Antibody Fv designs against Arabidopsis self-incompatibility protein S1

The binder covers a surface of the Arabidopsis plant self-incompatibility protein S1 made of strands and adjoining loops, where aliphatic and aromatic side chains lie among acidic and basic ones. All structures and outcomes here are computed predictions, plausible but not verified by measurement.

Target sequence: MNRFLFFISFIAIYSRVNEACEKNEIVIINDLGPGRILQYHCRYPKKDFGVQYLNFDAIKTIQLRDEGFNITKWHCLLKHGLNMRYHKDILVYSQNTRAPQCGQVRVWTARLGMIWFKASYDVPSGRSLYWDY

Starting Fv: VH: EVQLQQSGPELVKPGASVKISCKASGYDFRLSKIHWVKQSHGKSLEWVGYTAPFDDFIGYNQKFKSKATLTLDNSSRTAYMELRSLTSEDSAVYYCVRLLVDDSDKEFLYWGQGTTLTVSS VL: DIKMTQSPSSMYASLGERVTITCKASQGISNYLSWFQQKPGKSPKTLIYRASNLHDGVPSRFSGSGSGQDYSLTISSLEYEDMGIYYCLQRYSEPWTFGAGTKLELK

Numbering is sequential along each chain. Binder residues carry the prefix VH or VL, and unprefixed residues belong to the target. Each design is made from and compared with the reference, the best design so far, initially the starting Fv.

The first design combines VL Y32H and VL Y92Q and is predicted to diminish binding sharply. In the reference, VL Y92 in CDR-L3 rests against P34, while VL Y32 in CDR-L1 grazes G35 and F56. The variant has no reliable modelled placement, so its contacts cannot explain the loss. Neither replacement is kept.

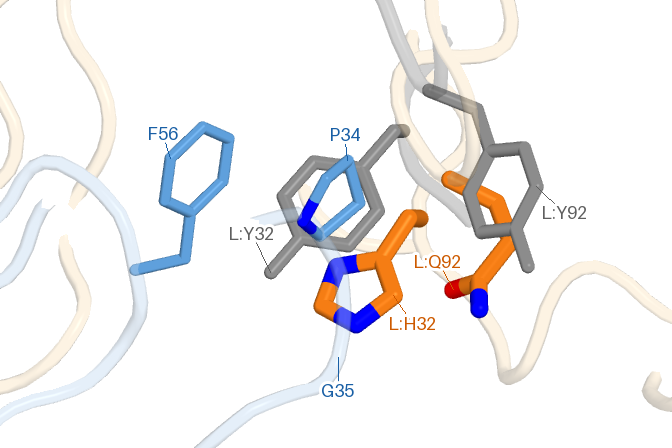
VL Y32H and VL Y92Q near P34, G35 and F56, with old side chains gray, new ones orange and target residues blue. Each close-up shows one of several predicted models, with close polar atoms joined by dashes; only those that persist from model to model count as bonds in the text.

VH D103E, in CDR-H3, is predicted to boost binding. Both aspartate and glutamate lie against K60 and form a salt bridge with it. The type of contact is unchanged, but the extra methylene may give a better fit along the lysine side chain. This design becomes the reference.

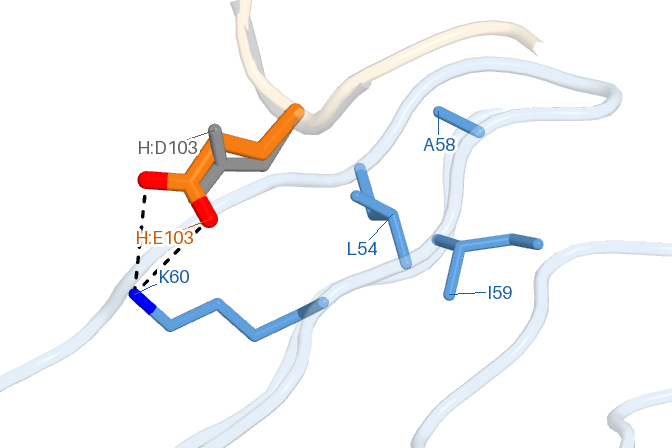
VH D103E beside target L54, A58, I59 and K60.

Pairing VH F54L with VL Y92L is predicted to diminish binding greatly. The original rings contact I29 and P34, respectively, and the variant cannot be placed with confidence. Leucine preserves hydrophobicity, so ring size or shape may matter at one or both sites. The reference stands.

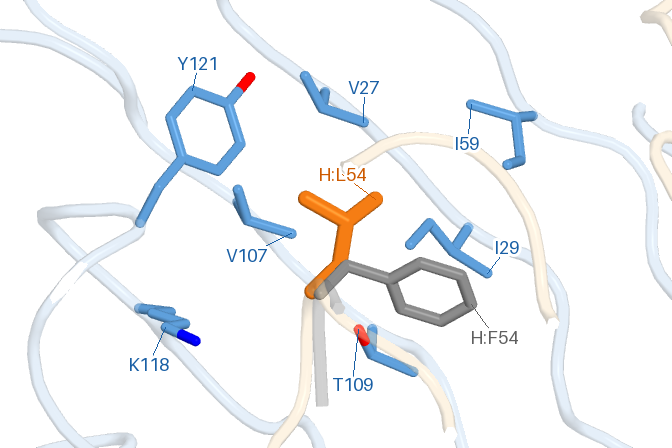
VH F54L among target V27, I29, T109 and Y121.

With VH F54Y and VH D105I, binding is predicted to diminish steeply. The first adds a hydroxyl to the ring on I29, and the second removes the carboxylate that hydrogen-bonds to N55. No dependable pose emerges to show which matters, and the pair is discarded.

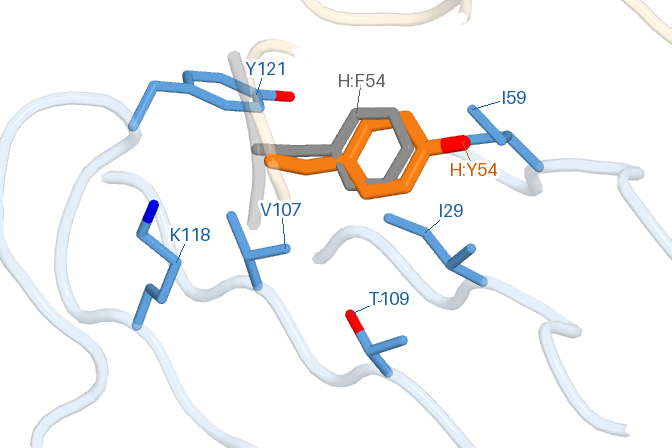
VH F54Y near target I29, I59, T109 and Y121.

The single replacement VH V101N is predicted to diminish binding severely. This CDR-H3 valine sits against D57 and A58 and pairs its backbone with that of I59. Asparagine keeps these contacts and adds a hydrogen bond to the F56 backbone, so the contacts alone do not explain the loss. Burying a polar amide may cost more than the new bond returns. Valine stays.

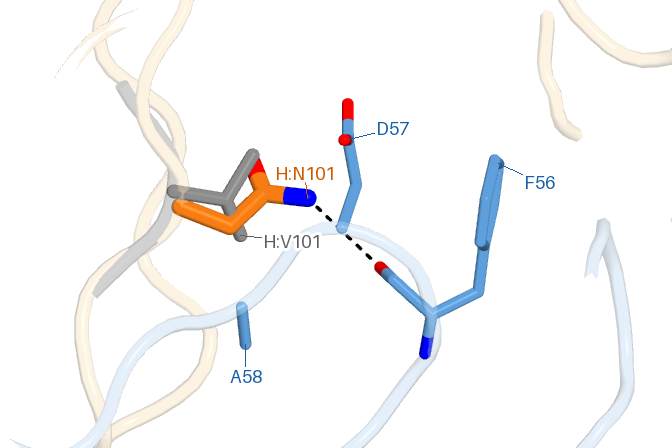
VH V101N beside target F56, D57 and A58.

Together, VH R30H and VH D55S are predicted to boost binding. In CDR-H1, histidine rests on Y121 as arginine does. In CDR-H2, the aspartate forms a salt bridge with R111 but lies close to the like charge of D31, whereas serine contacts T109 and hydrogen-bonds to S125 through its backbone. Relief of repulsion may outweigh the lost salt bridge, although neither replacement is tested alone. Both are carried forward.

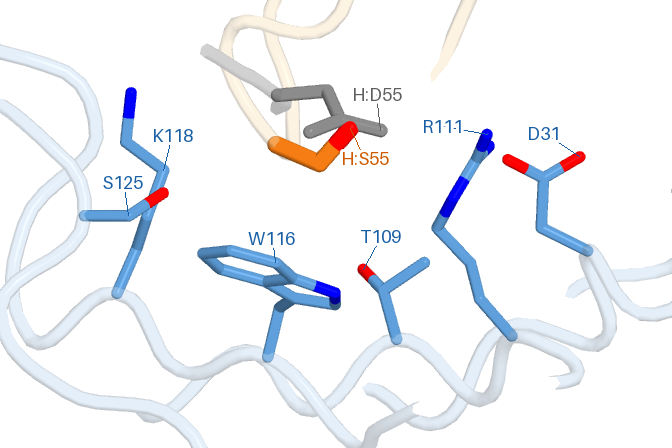
VH D55S with target D31, T109, R111 and S125.

A design carrying VH D102G and VL Y32H is predicted to diminish binding. VH D102 only brushes A58 and I59, and glycine keeps a faint contact with A58. VL Y32 now lies against F56, a contact that histidine gives up while just reaching G35. CDR-H2 also loses contacts with T109, K118 and S125. Lost aromatic packing or a more flexible CDR-H3 could be responsible, and neither replacement is retained.

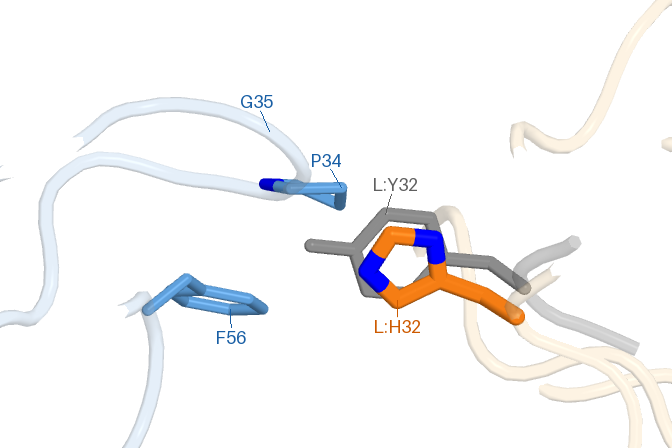
VL Y32H beside target P34, G35 and F56.

VH F54Y alone is predicted to leave binding about the same. The ring stays on I29 and exchanges T109 for Y121. Nearby, VH D56 takes over hydrogen bonding to S125 from VH S55, and VH P53 loses its bond to K118. This tolerance suggests that VH D105I drives the earlier loss, although the background differs. The reference keeps phenylalanine.

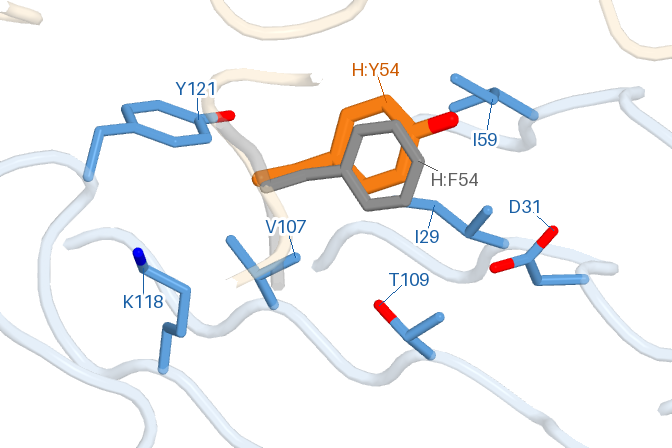
VH F54Y among target I29, D31, T109 and Y121.

For VH E103V, predicted binding is essentially unchanged. Valine gives up the K60 salt bridge and a backbone hydrogen bond with I59, but remains against K60 and also reaches L54, while contacts shift in the other VH loops. Nonpolar contact appears able to substitute for the charge pair here. Glutamate remains in the reference.

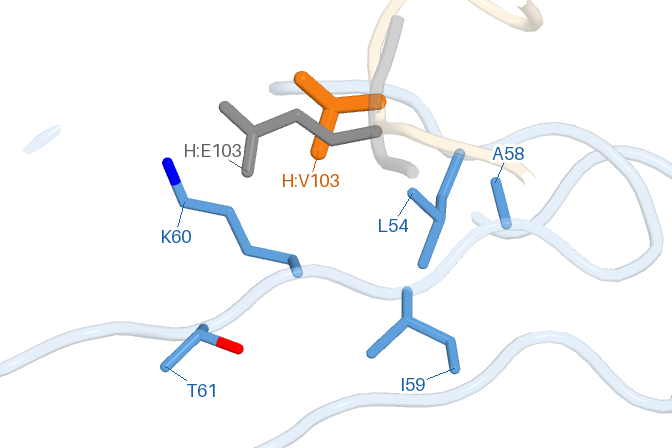
VH E103V near target L54, I59, K60 and T61.

Combining VH D102V with VL R91Y is predicted to diminish binding markedly. Neither new residue holds a stable contact with the target. Because VH D102 is peripheral, whereas VL R91 in CDR-L3 forms a salt bridge with D57, loss of that bridge is the likelier cause, though it is not isolated. The design is set aside.

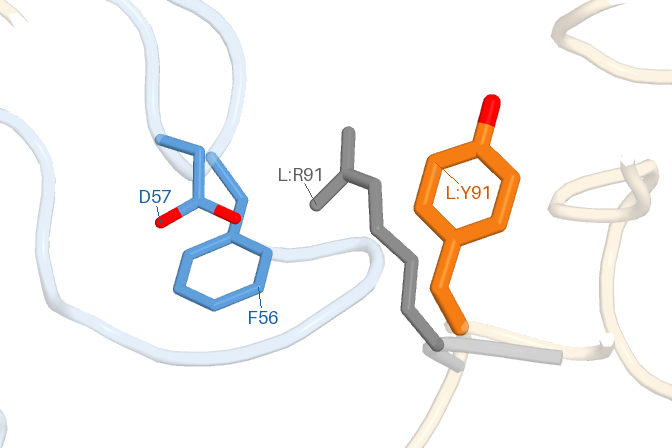
VL R91Y beside target F56 and D57.

The replacements VH H30F and VH D56G are predicted to boost binding. Phenylalanine keeps the Y121 contact with a more hydrophobic ring. Glycine makes no lasting contact, giving up the aspartate's salt bridge with K118 and hydrogen bond to the S125 backbone. Among other shifts, VH Y27 settles against E25 and Y121, and the VH S55 backbone bonds to W116 instead of S125. Better ring packing, a freer CDR-H2 backbone or both may underlie the gain. This design is the new reference.

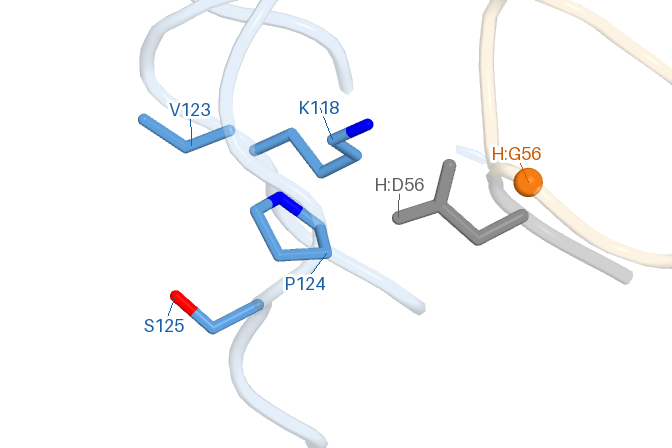
VH D56G near target K118, V123, P124 and S125.

Introducing VH F30W and VH S55T is predicted to diminish binding. Tryptophan still meets Y121, and threonine keeps the serine's contacts while adding packing against W116. VH L31 gains contact with Y121, but VH Y27 loses its hold on E25 and Y121. The added bulk may disturb the seating of CDR-H1. The reference is retained.

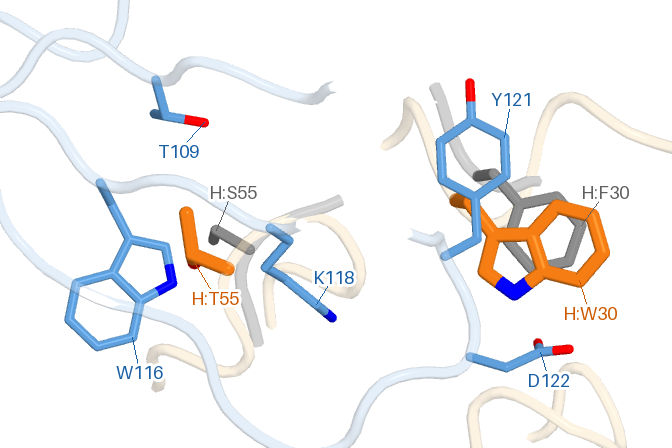
VH S55T and VH F30W with target T109, W116 and Y121.

VH F54Y together with VH D105G leaves predicted binding about level. Tyrosine covers I29 and T109 as phenylalanine does, while glycine loses the hydrogen bond to N55 and scarcely reaches it. VH L31 leaves V27, but new contacts from VL Y32 to P34 and G35 may compensate. The N55 bond thus seems dispensable, and the earlier isoleucine may be unfavorable for its branched, nonpolar bulk. The pair is not adopted.

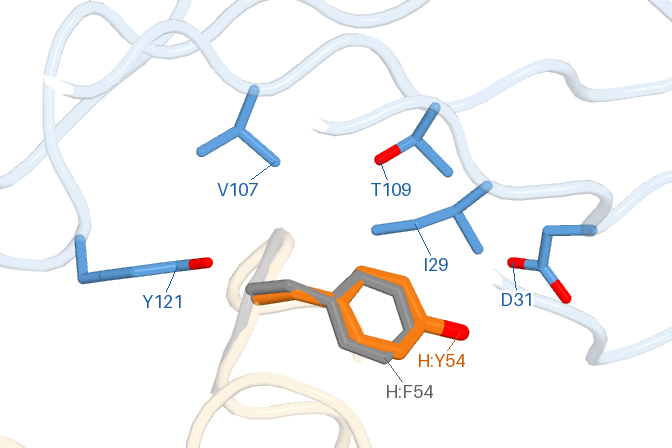
VH F54Y beside target I29, V107, T109 and Y121.

The design with VH F30V and VH F57Q is predicted to diminish binding strongly. Valine still touches Y121, though with a smaller side chain. VH F57 in CDR-H2 spans R111, M114 and W116, whereas glutamine only hydrogen-bonds to R111. CDR-H1 also loses packing against E25 and V27. Removing one or both rings probably costs more than a new salt bridge from VH R77 to D122 recovers. Both phenylalanines stay.

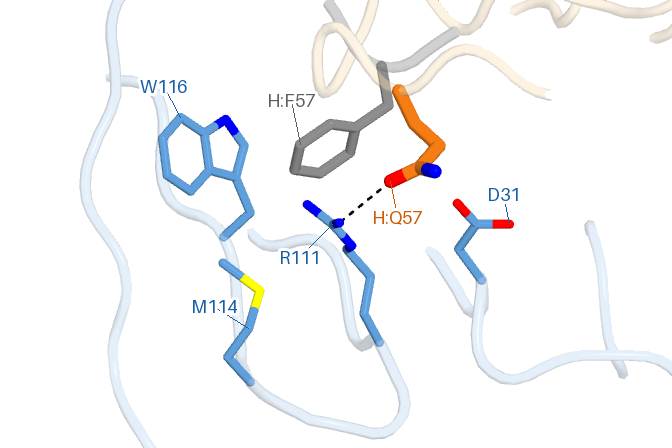
VH F57Q among target D31, R111, M114 and W116.

The charge reversals VH D105K and VL R91E are predicted to diminish binding by a wide margin. Lysine lies against N55 without the aspartate's hydrogen bond. Glutamate cannot form the salt bridge with D57 and merely skims P34, and VH contacts with E25, V27 and W116 are also lost. The result again suggests a role for VL R91 without isolating it, and the reference is unchanged.

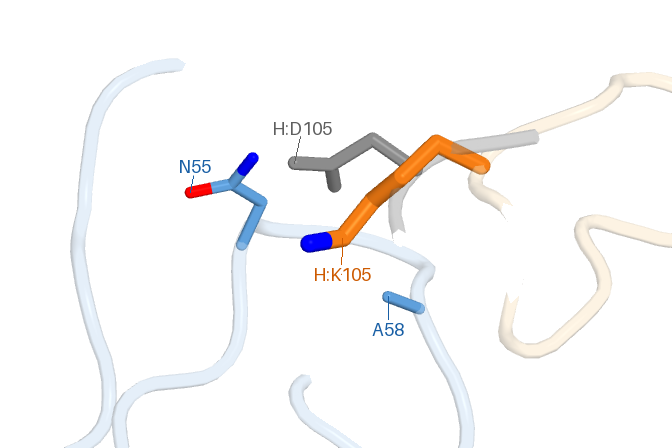
VH D105K beside target N55 and A58.

The best design overall carries VH R30F, VH D55S, VH D56G and VH D103E, with VL unaltered. Together these replacements are predicted to boost binding greatly over the starting Fv, and the interface is modelled with confidence.

Final Fv: VH: EVQLQQSGPELVKPGASVKISCKASGYDFFLSKIHWVKQSHGKSLEWVGYTAPFSGFIGYNQKFKSKATLTLDNSSRTAYMELRSLTSEDSAVYYCVRLLVDESDKEFLYWGQGTTLTVSS VL: DIKMTQSPSSMYASLGERVTITCKASQGISNYLSWFQQKPGKSPKTLIYRASNLHDGVPSRFSGSGSGQDYSLTISSLEYEDMGIYYCLQRYSEPWTFGAGTKLELK

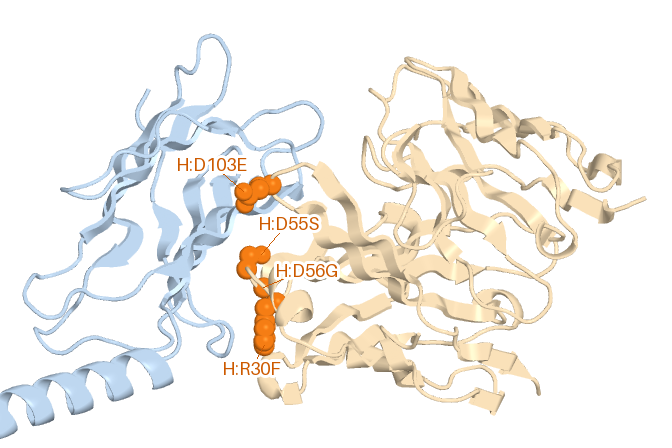
The final complex, with the target pale blue, the binder pale orange and side chains that differ from the start as orange spheres.

Against this target, the predictions favor hydrophobic side chains of suitable size: VH F30 and VH Y27 on Y121, phenylalanine or tyrosine at VH 54 on I29, VH F57 across R111, M114 and W116, and VH V101 against D57 and A58. VL Y92 covers P34. Positive charge suits the acidic patch, where VH K33 pairs with D31 and D57, and VL R91 with D57. Small, uncharged residues are favored at VH 55 and VH 56, even at the cost of salt bridges. VH 103 accepts glutamate or valine beside K60, and VH 105 accepts aspartate or glycine.

The clearest replacement to avoid is asparagine at VH 101. On the less specific evidence of paired replacements, the predictions also disfavor removing VL R91, replacing the tyrosines at VL 32 and VL 92, losing the rings at VH 30, VH 54 or VH 57, enlarging VH F30 and VH S55 together, and placing isoleucine or lysine at VH 105.